# Antibody replacements against peptidase M19

Target, bacterial peptidase M19: MDRLGMILDVTHLSDECFWQALDIHQGTVWASHSNCRALVPDPRQFDDDQIKGLIARGGVMGAALDAWMMVPGWTRGKTTPQEMGLKLEVICDHIDHVCQLAGNALHSGIGTDLDGGYGIEQTPEDLDTIADLARIPAMLGKRGYKEEDIANIMHGNYLRLLREAWAE

Starting antibody Fv, heavy (HC) and light (LC) chains: VH: EVQLVESGGGLVQPGGSLRLSCAASGYTIGDESTHWVRQAPGKGLEWVARVLDEVDYKSYNQKFKGRFTLSVDNSKNTAYLQMNSLRAEDTAVYYCARGQLDWWGQGTLVTVSS VL: DIQMTQSPSSLSASVGDRVTITCRSSQSLQRLNYVNLVHWYQQKPGKAPKLLIYTAKLLDSGVPSRFSGSGSGTDFTLTISSLQPEDFATYFCSQLLKDPWTFGQGTKVEIK

Co-folded model of the target and the binder:
């Protein structure tokens, strides 16, 4: 697997399979869309040990934009973004958590699951189109992230992983 | 619409076993947690266990000490609670519930009596 | 385990009364500085619990506006502003933060 330049996506793995995959796969590892169990206590999210394990492998965790993964207590099919008051900026809480565990901004990114079979009623109330993601850099800046860190979170961390996966 | 239907309750002798079923409709059971919650006659609510099949997650109330096990059959959209070594104190109505305990079945009565 | 303590255990009230039930958790149920993982349920004899309030303050679909929830952190309140005949039931709070999920012991609201 490593020899072929494959990227292992650990999203959706059980806790046991996550650790087995990290032990077996020596190449590039990422999570395309997972959030923090410390903030959303659901087994679909990664706990702090799993996040640290991904960080130790040089991996990247893509913060998910599915409402039920961003905020706890969300009932799919009932809860609306307006009722919960869910804003796009909540994604920065998940990014912050990963970055605090890492001590740097090299292991967090923006997730890719905007079309997971649900409409705008299952995303933050202020996220109507993909163009709204352009507001995230300013939100991170207000939290004290430097320009280099923001660029890494928005795309540089993914590019690093792709270069690593394709290196001979 | 979302619907949960429990079955498999009944009268059983102490030490016996039963398998409860929770048939879901209106959603895919493996995509949400399924919980079992019980209520002894005249008593409050007690959380038993939950499963999220998407990530093979199972969590049990330690009070039941390995006597109960969860499984999911995605082809039947059904969750199961296997109850072994039943005791008189396990007599209760057993409910299954979805996700954030937002949808409940009507319950199935388990009576453990000699 | 997170303990959930309800008060009172029972109360007697008349139609039209304002009813207040409290629930206290042994640790904070708050996440993200604004979401509290506590739900309120109504249960009538022989029936499954029915969700009334989720995340401390949001009414479930179809729940009358005379029901309201408030509180944060460890202290939570269910209020019925003007009690109706159909509201005589047992009410439970629950925490949904940490396994095992736990319930308050219940508050029985009886006709006076």
């Amino acid at each position: 697997m490593d020899r072929l330049g494959m990227i292992l996506d650990v999203t959706h793995l059980s806790d046991e399979c996550f650790w087995q995959a990290l032990d077996i796969h020596q190449g590039t590892v990422w999570a395309s869309h997972s959030n923090c169990r410390a903030l959303v206590p659901d087994p679909r999210q990664f706990d702090d040990d799993q996040i640290k394990g991904l960080i130790a492998r040089g991996g990247v965790m893509g913060a998910a934009l599915d409402a039920w993964m961003m905020v706890p207590g969300w009932t799919r099919g009932k809860t609306t973004p307006q009722e919960m008051g869910l804003k796009l900026e909540v994604i920065c809480d998940h990014i912050d958590h990963v970055c605090q565990l890492a001590g740097n901004a090299l292991h967090s990114g923006i997730g890719t699951d905007l079309d997971g079979g649900y409409g705008i009623e299952q995303t933050p109330e202020d996220l109507d189109t993909i163009a709204d993601l352009a507001r995230i850099p300013a939100m991170l800046g207000k939290r004290g992230y430097k320009e280099e860190d923001i660029a890494n979170i928005m795309h540089g961390n993914y590019l690093r992983l792709l270069r690593e996966a394709w290196a001979e | 619409e979302v619907q949960l239907v429990e079955s498999g309750g009944g009268l059983v002798q102490p030490g016996g076993s039963l398998r409860l079923s929770c048939a879901a409709s209106g959603y895919t059971i493996g995509d949400e947690s399924t919980h079992w919650v019980r209520q002894a006659p005249g008593k409050g609510l007690e959380w038993v266990a939950r499963v999220l099949d998407e990530v093979d997650y199972k969590s049990y109330n330690q009070k039941f000490k390995g006597r109960f096990t969860l499984s999911v059959d995605n082809s039947k959209n059904t969750a199961y609670l296997q109850m072994n070594s039943l005791r008189a104190e396990d007599t209760a109505v057993y409910y299954c519930a979805r996700g954030q305990l937002d949808w409940w079945g009507q319950g199935t009565l388990v009576t453990v009596s000699s | 385990d997170i303990q959930m303590t309800q008060s009172p255990s029972s109360l007697s009230a008349s139609v039209g009364d304002r009813v207040t039930i409290t629930c206290r958790s042994s640790q904070s149920l708050q996440r993200l500085n604004y979401v509290n993982l506590v739900h309120w349920y109504q249960q009538k004899p022989g029936k499954a619990p029915k969700l009334l309030i989720y995340t401390a303050k949001l009414l479930d679909s179809g729940v009358p506006s005379r029901f309201s929830g408030s509180g944060s952190g460890t202290d939570f309140t269910l209020t019925i502003s003007s009690l109706q005949p159909e509201d005589f039931a047992t009410y439970f709070c629950s925490q949904l933060l940490k396994d095992p999920w736990t319930f308050g012991q219940g508050t029985k609201v009886e006709i006076k």

Numbering is sequential along each chain; residues without HC or LC belong to the target. The site includes loops carrying P41, P43, P72, R76 and K78, plus helical E83 and M84. All structures and binding effects are computed and await experimental testing.

## Step 1: HC Y57S + LC Y34D

Problem: How should this variant rank against the starting working design in predicted binding?

Solution: Far below, with no reliable pose. HC Y57 rests on P43 and LC Y34 on M84. Losing either ring may sacrifice nonpolar contact.

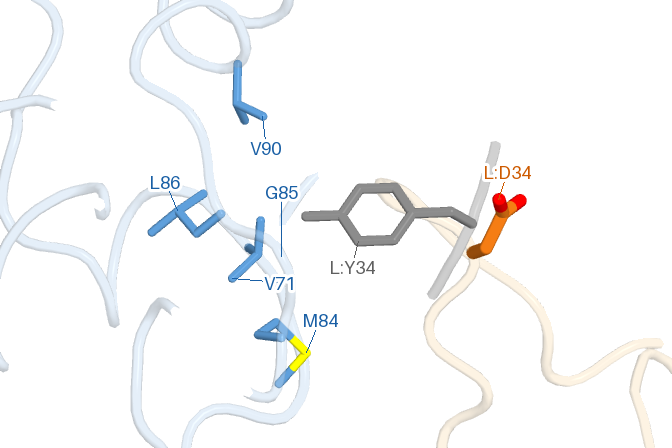
LC Y34D near V71 and M84, with the old side chain gray, the new orange and target residues blue. These views use one predicted model apiece and draw its polar contacts as dashes; the text counts only contacts that most of the models share.

## Step 2: LC L32P + LC L58R

Problem: If the working design acquires these replacements, which way does predicted binding move?

Solution: Sharply downward, leaving the placement uncertain. LC L32 contacts L39, V71, P72 and D93; LC L58 meets E83 and M84. Proline may distort CDR-L1, or arginine may fit poorly.

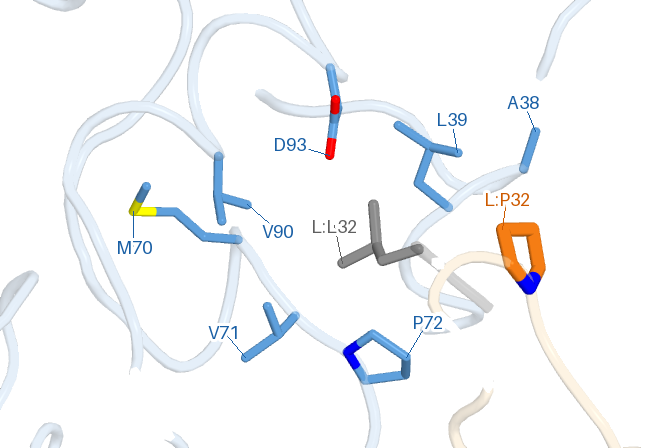
LC L32P near L39, V71 and P72.

## Step 3: HC D31W + LC T55W

Problem: In brief, what is the predicted binding consequence?

Solution: Steep decline, without a dependable model. Originally, HC D31 makes a backbone hydrogen bond with R76 and LC T55 lies against G73. Either tryptophan could crowd that target loop.

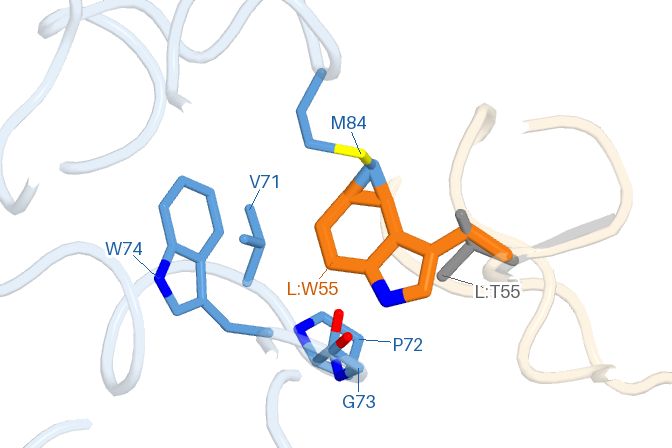
LC T55W near G73 and M84.

## Step 4: HC D102T + LC L32V

Problem: Where should this variant rank in predicted binding?

Solution: About level, so the working design stays. LC V32 keeps leucine's partners, while LC N33 gains contact with V71, V90 and M84's backbone. HC T102 touches T75 and K78 but lacks aspartate's backbone hydrogen bond to K78. Gains and losses may cancel.

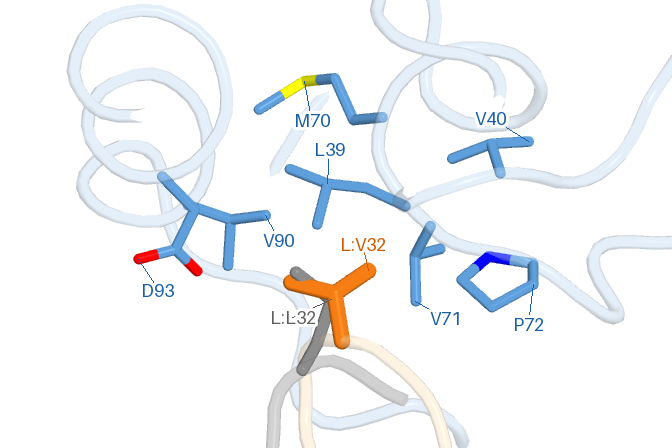
LC L32V near L39, V71 and D93.

## Step 5: HC R50I + HC D102G

Problem: With these replacements, where does modelled binding go?

Solution: Far downward, and no trustworthy pose emerges. HC R50 leans on P43, and HC D102 meets T75 and K78. Isoleucine shortens the reach toward P43, while glycine may loosen CDR-H3.

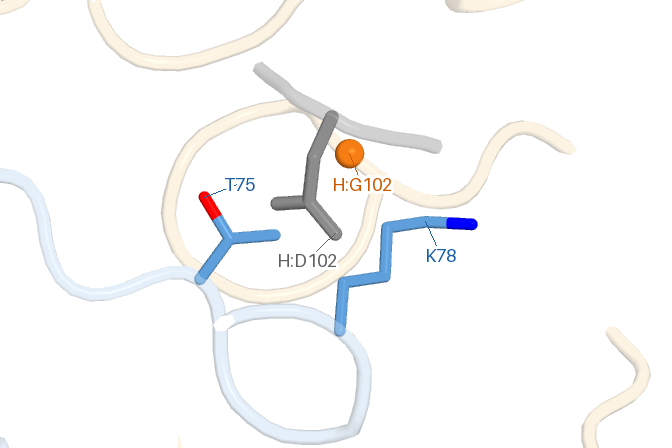
HC D102G near T75 and K78.

## Step 6: LC R31L + LC L58N

Problem: Briefly, what is the expected effect on binding?

Solution: Improvement; this becomes the working design. LC L31 gives up arginine's hydrogen bond to A38's backbone, keeps P72 and adds P41, plausibly because leucine suits nonpolar proline rings. LC N58 only grazes E83 and M84, LC T55 reaches M84, and HC D102 loses its backbone bond to K78. Neither replacement earns sole credit.

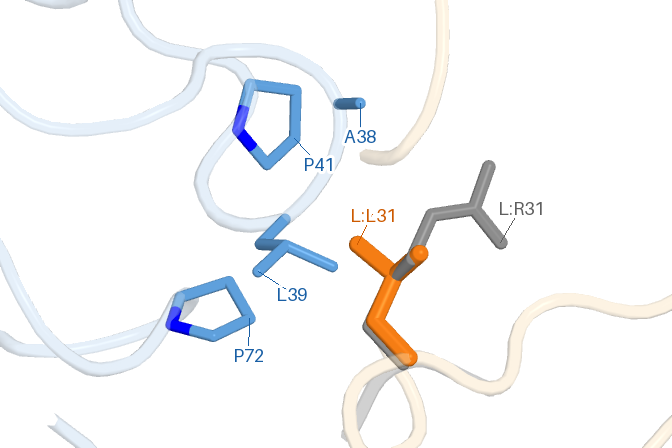
LC R31L near A38, P41 and P72.

## Step 7: LC L31A + LC Y34N

Problem: How should predicted binding compare with the working design's?

Solution: Far below it, with an unresolved pose. Alanine may be too short to bridge P41 and P72 as LC L31 does. Asparagine removes the LC Y34 ring, which now just skims the surface around M84.

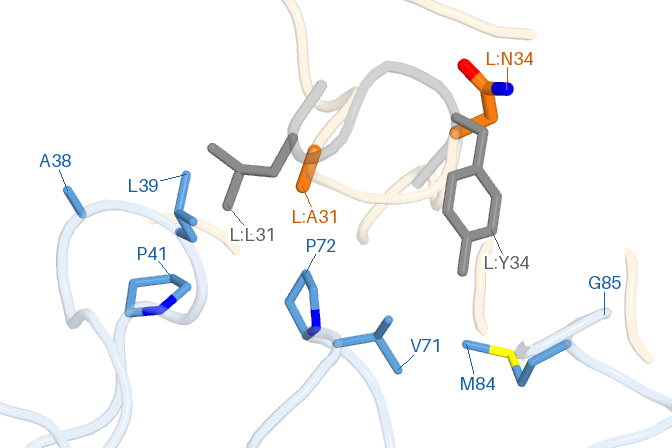
LC L31A + LC Y34N near P41, P72 and M84.

## Step 8: HC D102Y + LC V35R

Problem: Suppose the working design takes these replacements; where does predicted binding head?

Solution: Steeply downward, with no convincing placement. LC V35 nestles against P72 and M84, a nonpolar setting that probably disfavors arginine. Tyrosine could also crowd T75, which HC D102 touches.

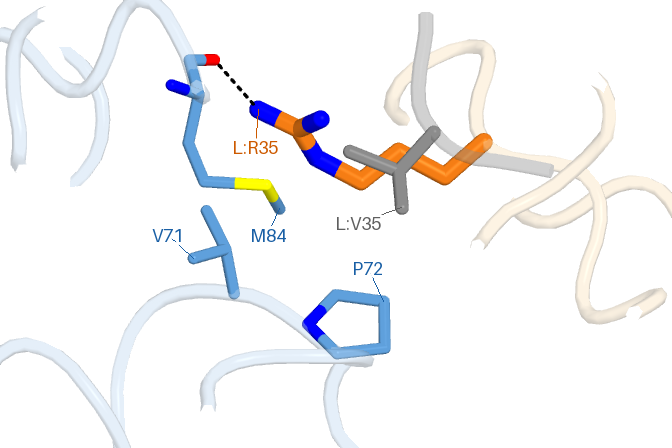
LC V35R near V71, P72 and M84.

## Step 9: LC Y54F + LC L97I

Problem: What is the modelled binding consequence?

Solution: Improvement. Both replacements carry forward. Framework residue LC F54 keeps tyrosine's contact with T79 but loses the hydrogen bond to E83, suggesting the hydroxyl is dispensable. LC I97 brushes P41 as leucine does, and HC D102 leaves T75. These contacts do not explain the gain.

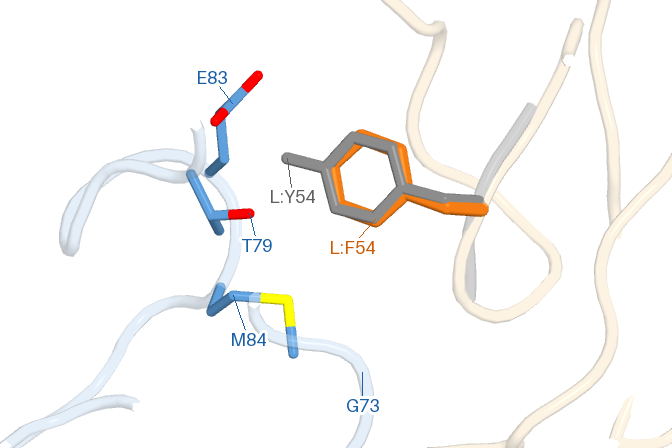
LC Y54F near T79 and E83.

## Step 10: HC D102E + LC L37F

Problem: What rank should this variant take in predicted binding?

Solution: Below the working design. HC D102 now forms a salt bridge with K78; the longer glutamate meets T75 instead. LC F37 adds G73 to leucine's P41 and P72. HC E32 pairs with R76 and HC Q100 bonds to W74's backbone, but HC V55 leaves R44. The lost contacts may outweigh the new ones.

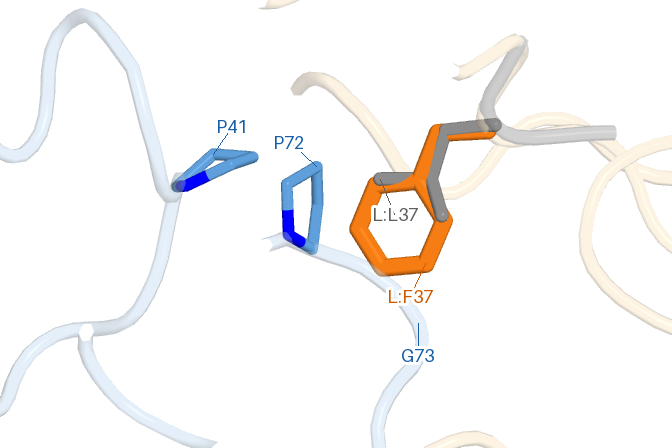
LC L37F near P41, P72 and G73.

## Step 11: LC Y34G + LC L37S

Problem: If these replacements are made, which way does computed binding shift?

Solution: Strongly downward, with no credible pose. Serine offers less nonpolar surface to P41 and P72 than LC L37. Glycine erases LC Y34's light contact around M84 and may slacken CDR-L1.

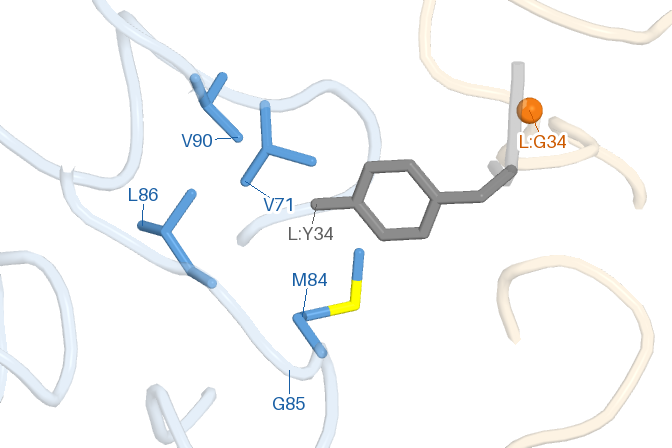
LC Y34G near V71 and M84, with the variant overlaid on the earlier design's pose.

## Step 12: HC L52F + LC L96S

Problem: Sum up the predicted effect on binding.

Solution: Improvement, giving a new working design. HC F52 retains P43 and reaches W68, plausibly adding useful aromatic packing. LC S96, like leucine, scarcely meets P41. HC E54 gains a salt bridge to R76 and HC Q100 reaches T75. Against that, HC E54 and HC V55 leave H12, LC L32 leaves P72, and HC R98 approaches like-charged K78. Credit cannot be divided between the replacements.

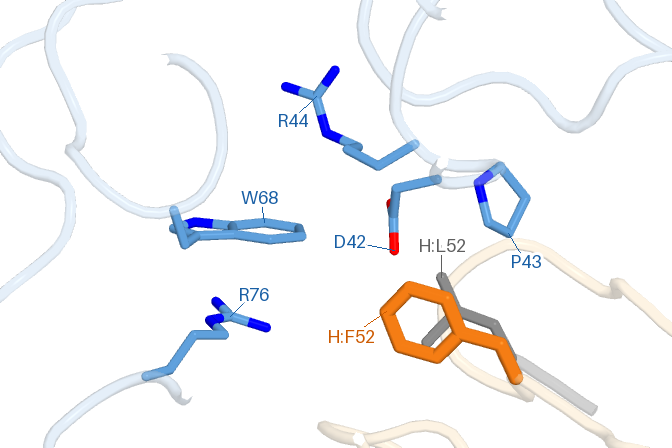
HC L52F near P43 and W68.

## Step 13: LC Y34R + LC F54T

Problem: Where should modelled binding stand against the working design's?

Solution: Far below. LC R34 grazes only V90, whereas tyrosine also skims V71 and M84 through L86. LC T54 loses phenylalanine's hold on T79. Despite contacts regained with T75 and P72, the HC E54 bridge to R76 disappears, LC V35 leaves V71 and LC T55 leaves M84. The rings may support neighboring contacts.

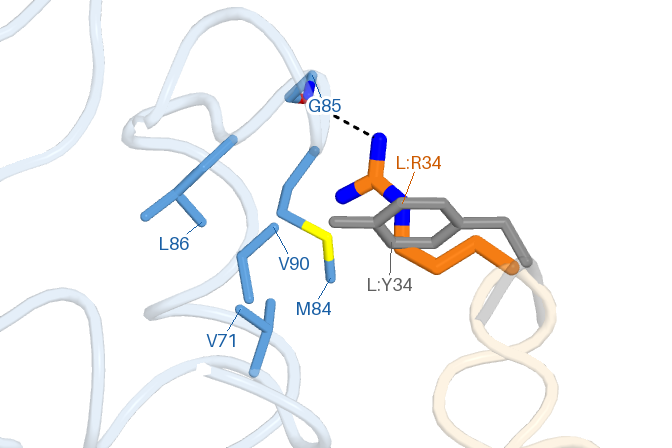
LC Y34R near M84 and V90.

## Step 14: LC Y34V + LC D60Y

Problem: Given these replacements, which direction does predicted binding take?

Solution: Sharply downward. LC V34 keeps none of tyrosine's contacts steadily. LC Y60 touches and hydrogen-bonds to K78 but forfeits aspartate's salt bridge, perhaps a poor trade. HC Q100 also leaves T75, and LC V35 leaves V71.

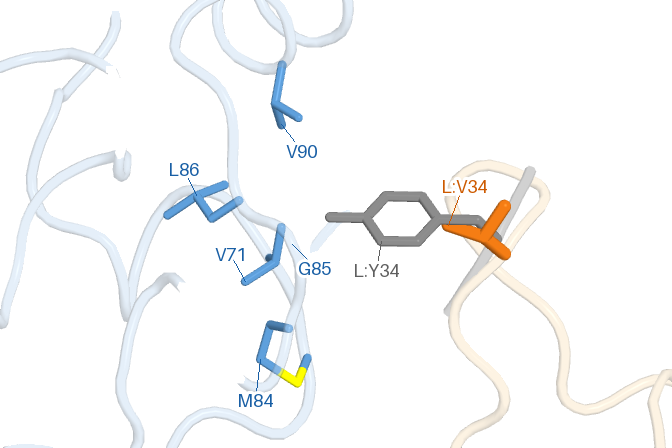
LC Y34V near V71, M84 and V90.

## The resulting design

The best design comes from step 12 and carries HC L52F + LC R31L + LC Y54F + LC L58N + LC L96S + LC L97I. It is predicted to bind far better than the start, with a confidently modelled interface.

Final sequence: VH: EVQLVESGGGLVQPGGSLRLSCAASGYTIGDESTHWVRQAPGKGLEWVARVFDEVDYKSYNQKFKGRFTLSVDNSKNTAYLQMNSLRAEDTAVYYCARGQLDWWGQGTLVTVSS VL: DIQMTQSPSSLSASVGDRVTITCRSSQSLQLLNYVNLVHWYQQKPGKAPKLLIFTAKNLDSGVPSRFSGSGSGTDFTLTISSLQPEDFATYFCSQSIKDPWTFGQGTKVEIK

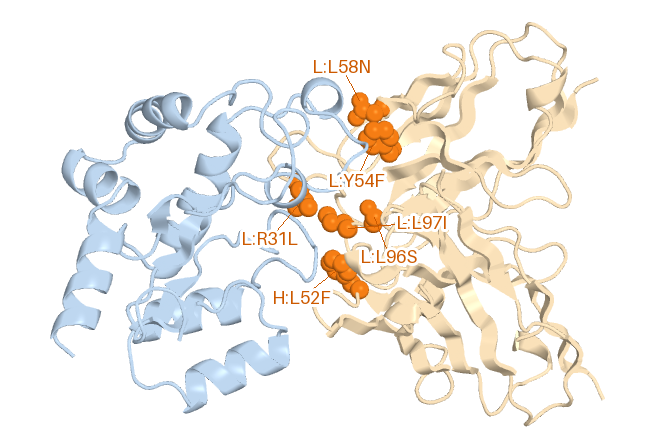
The final complex, with the target pale blue, the binder pale orange and side chains differing from the start as orange spheres.

## What this target wants

The predictions favor nonpolar side chains over the target's prolines: leucines at LC 31 and LC 37 for P41 and P72, and HC F52, HC V55 and HC Y57 for P43, with the phenylalanine also reaching W68. Aliphatic residues at LC 32 and LC 35 suit the patch around V71, and a ring at LC 54 suits T79. Acidic HC E54 complements R76, while HC D102 and LC D60 complement K78.

They also favor keeping LC Y34 despite its light contact: every variant replacing it falls far behind. Avoid shrinking LC 31 or LC 37, or introducing proline at LC 32, arginine at LC 35 or tryptophan at LC 55. Because every replacement comes paired with another, these single-position preferences remain inferences.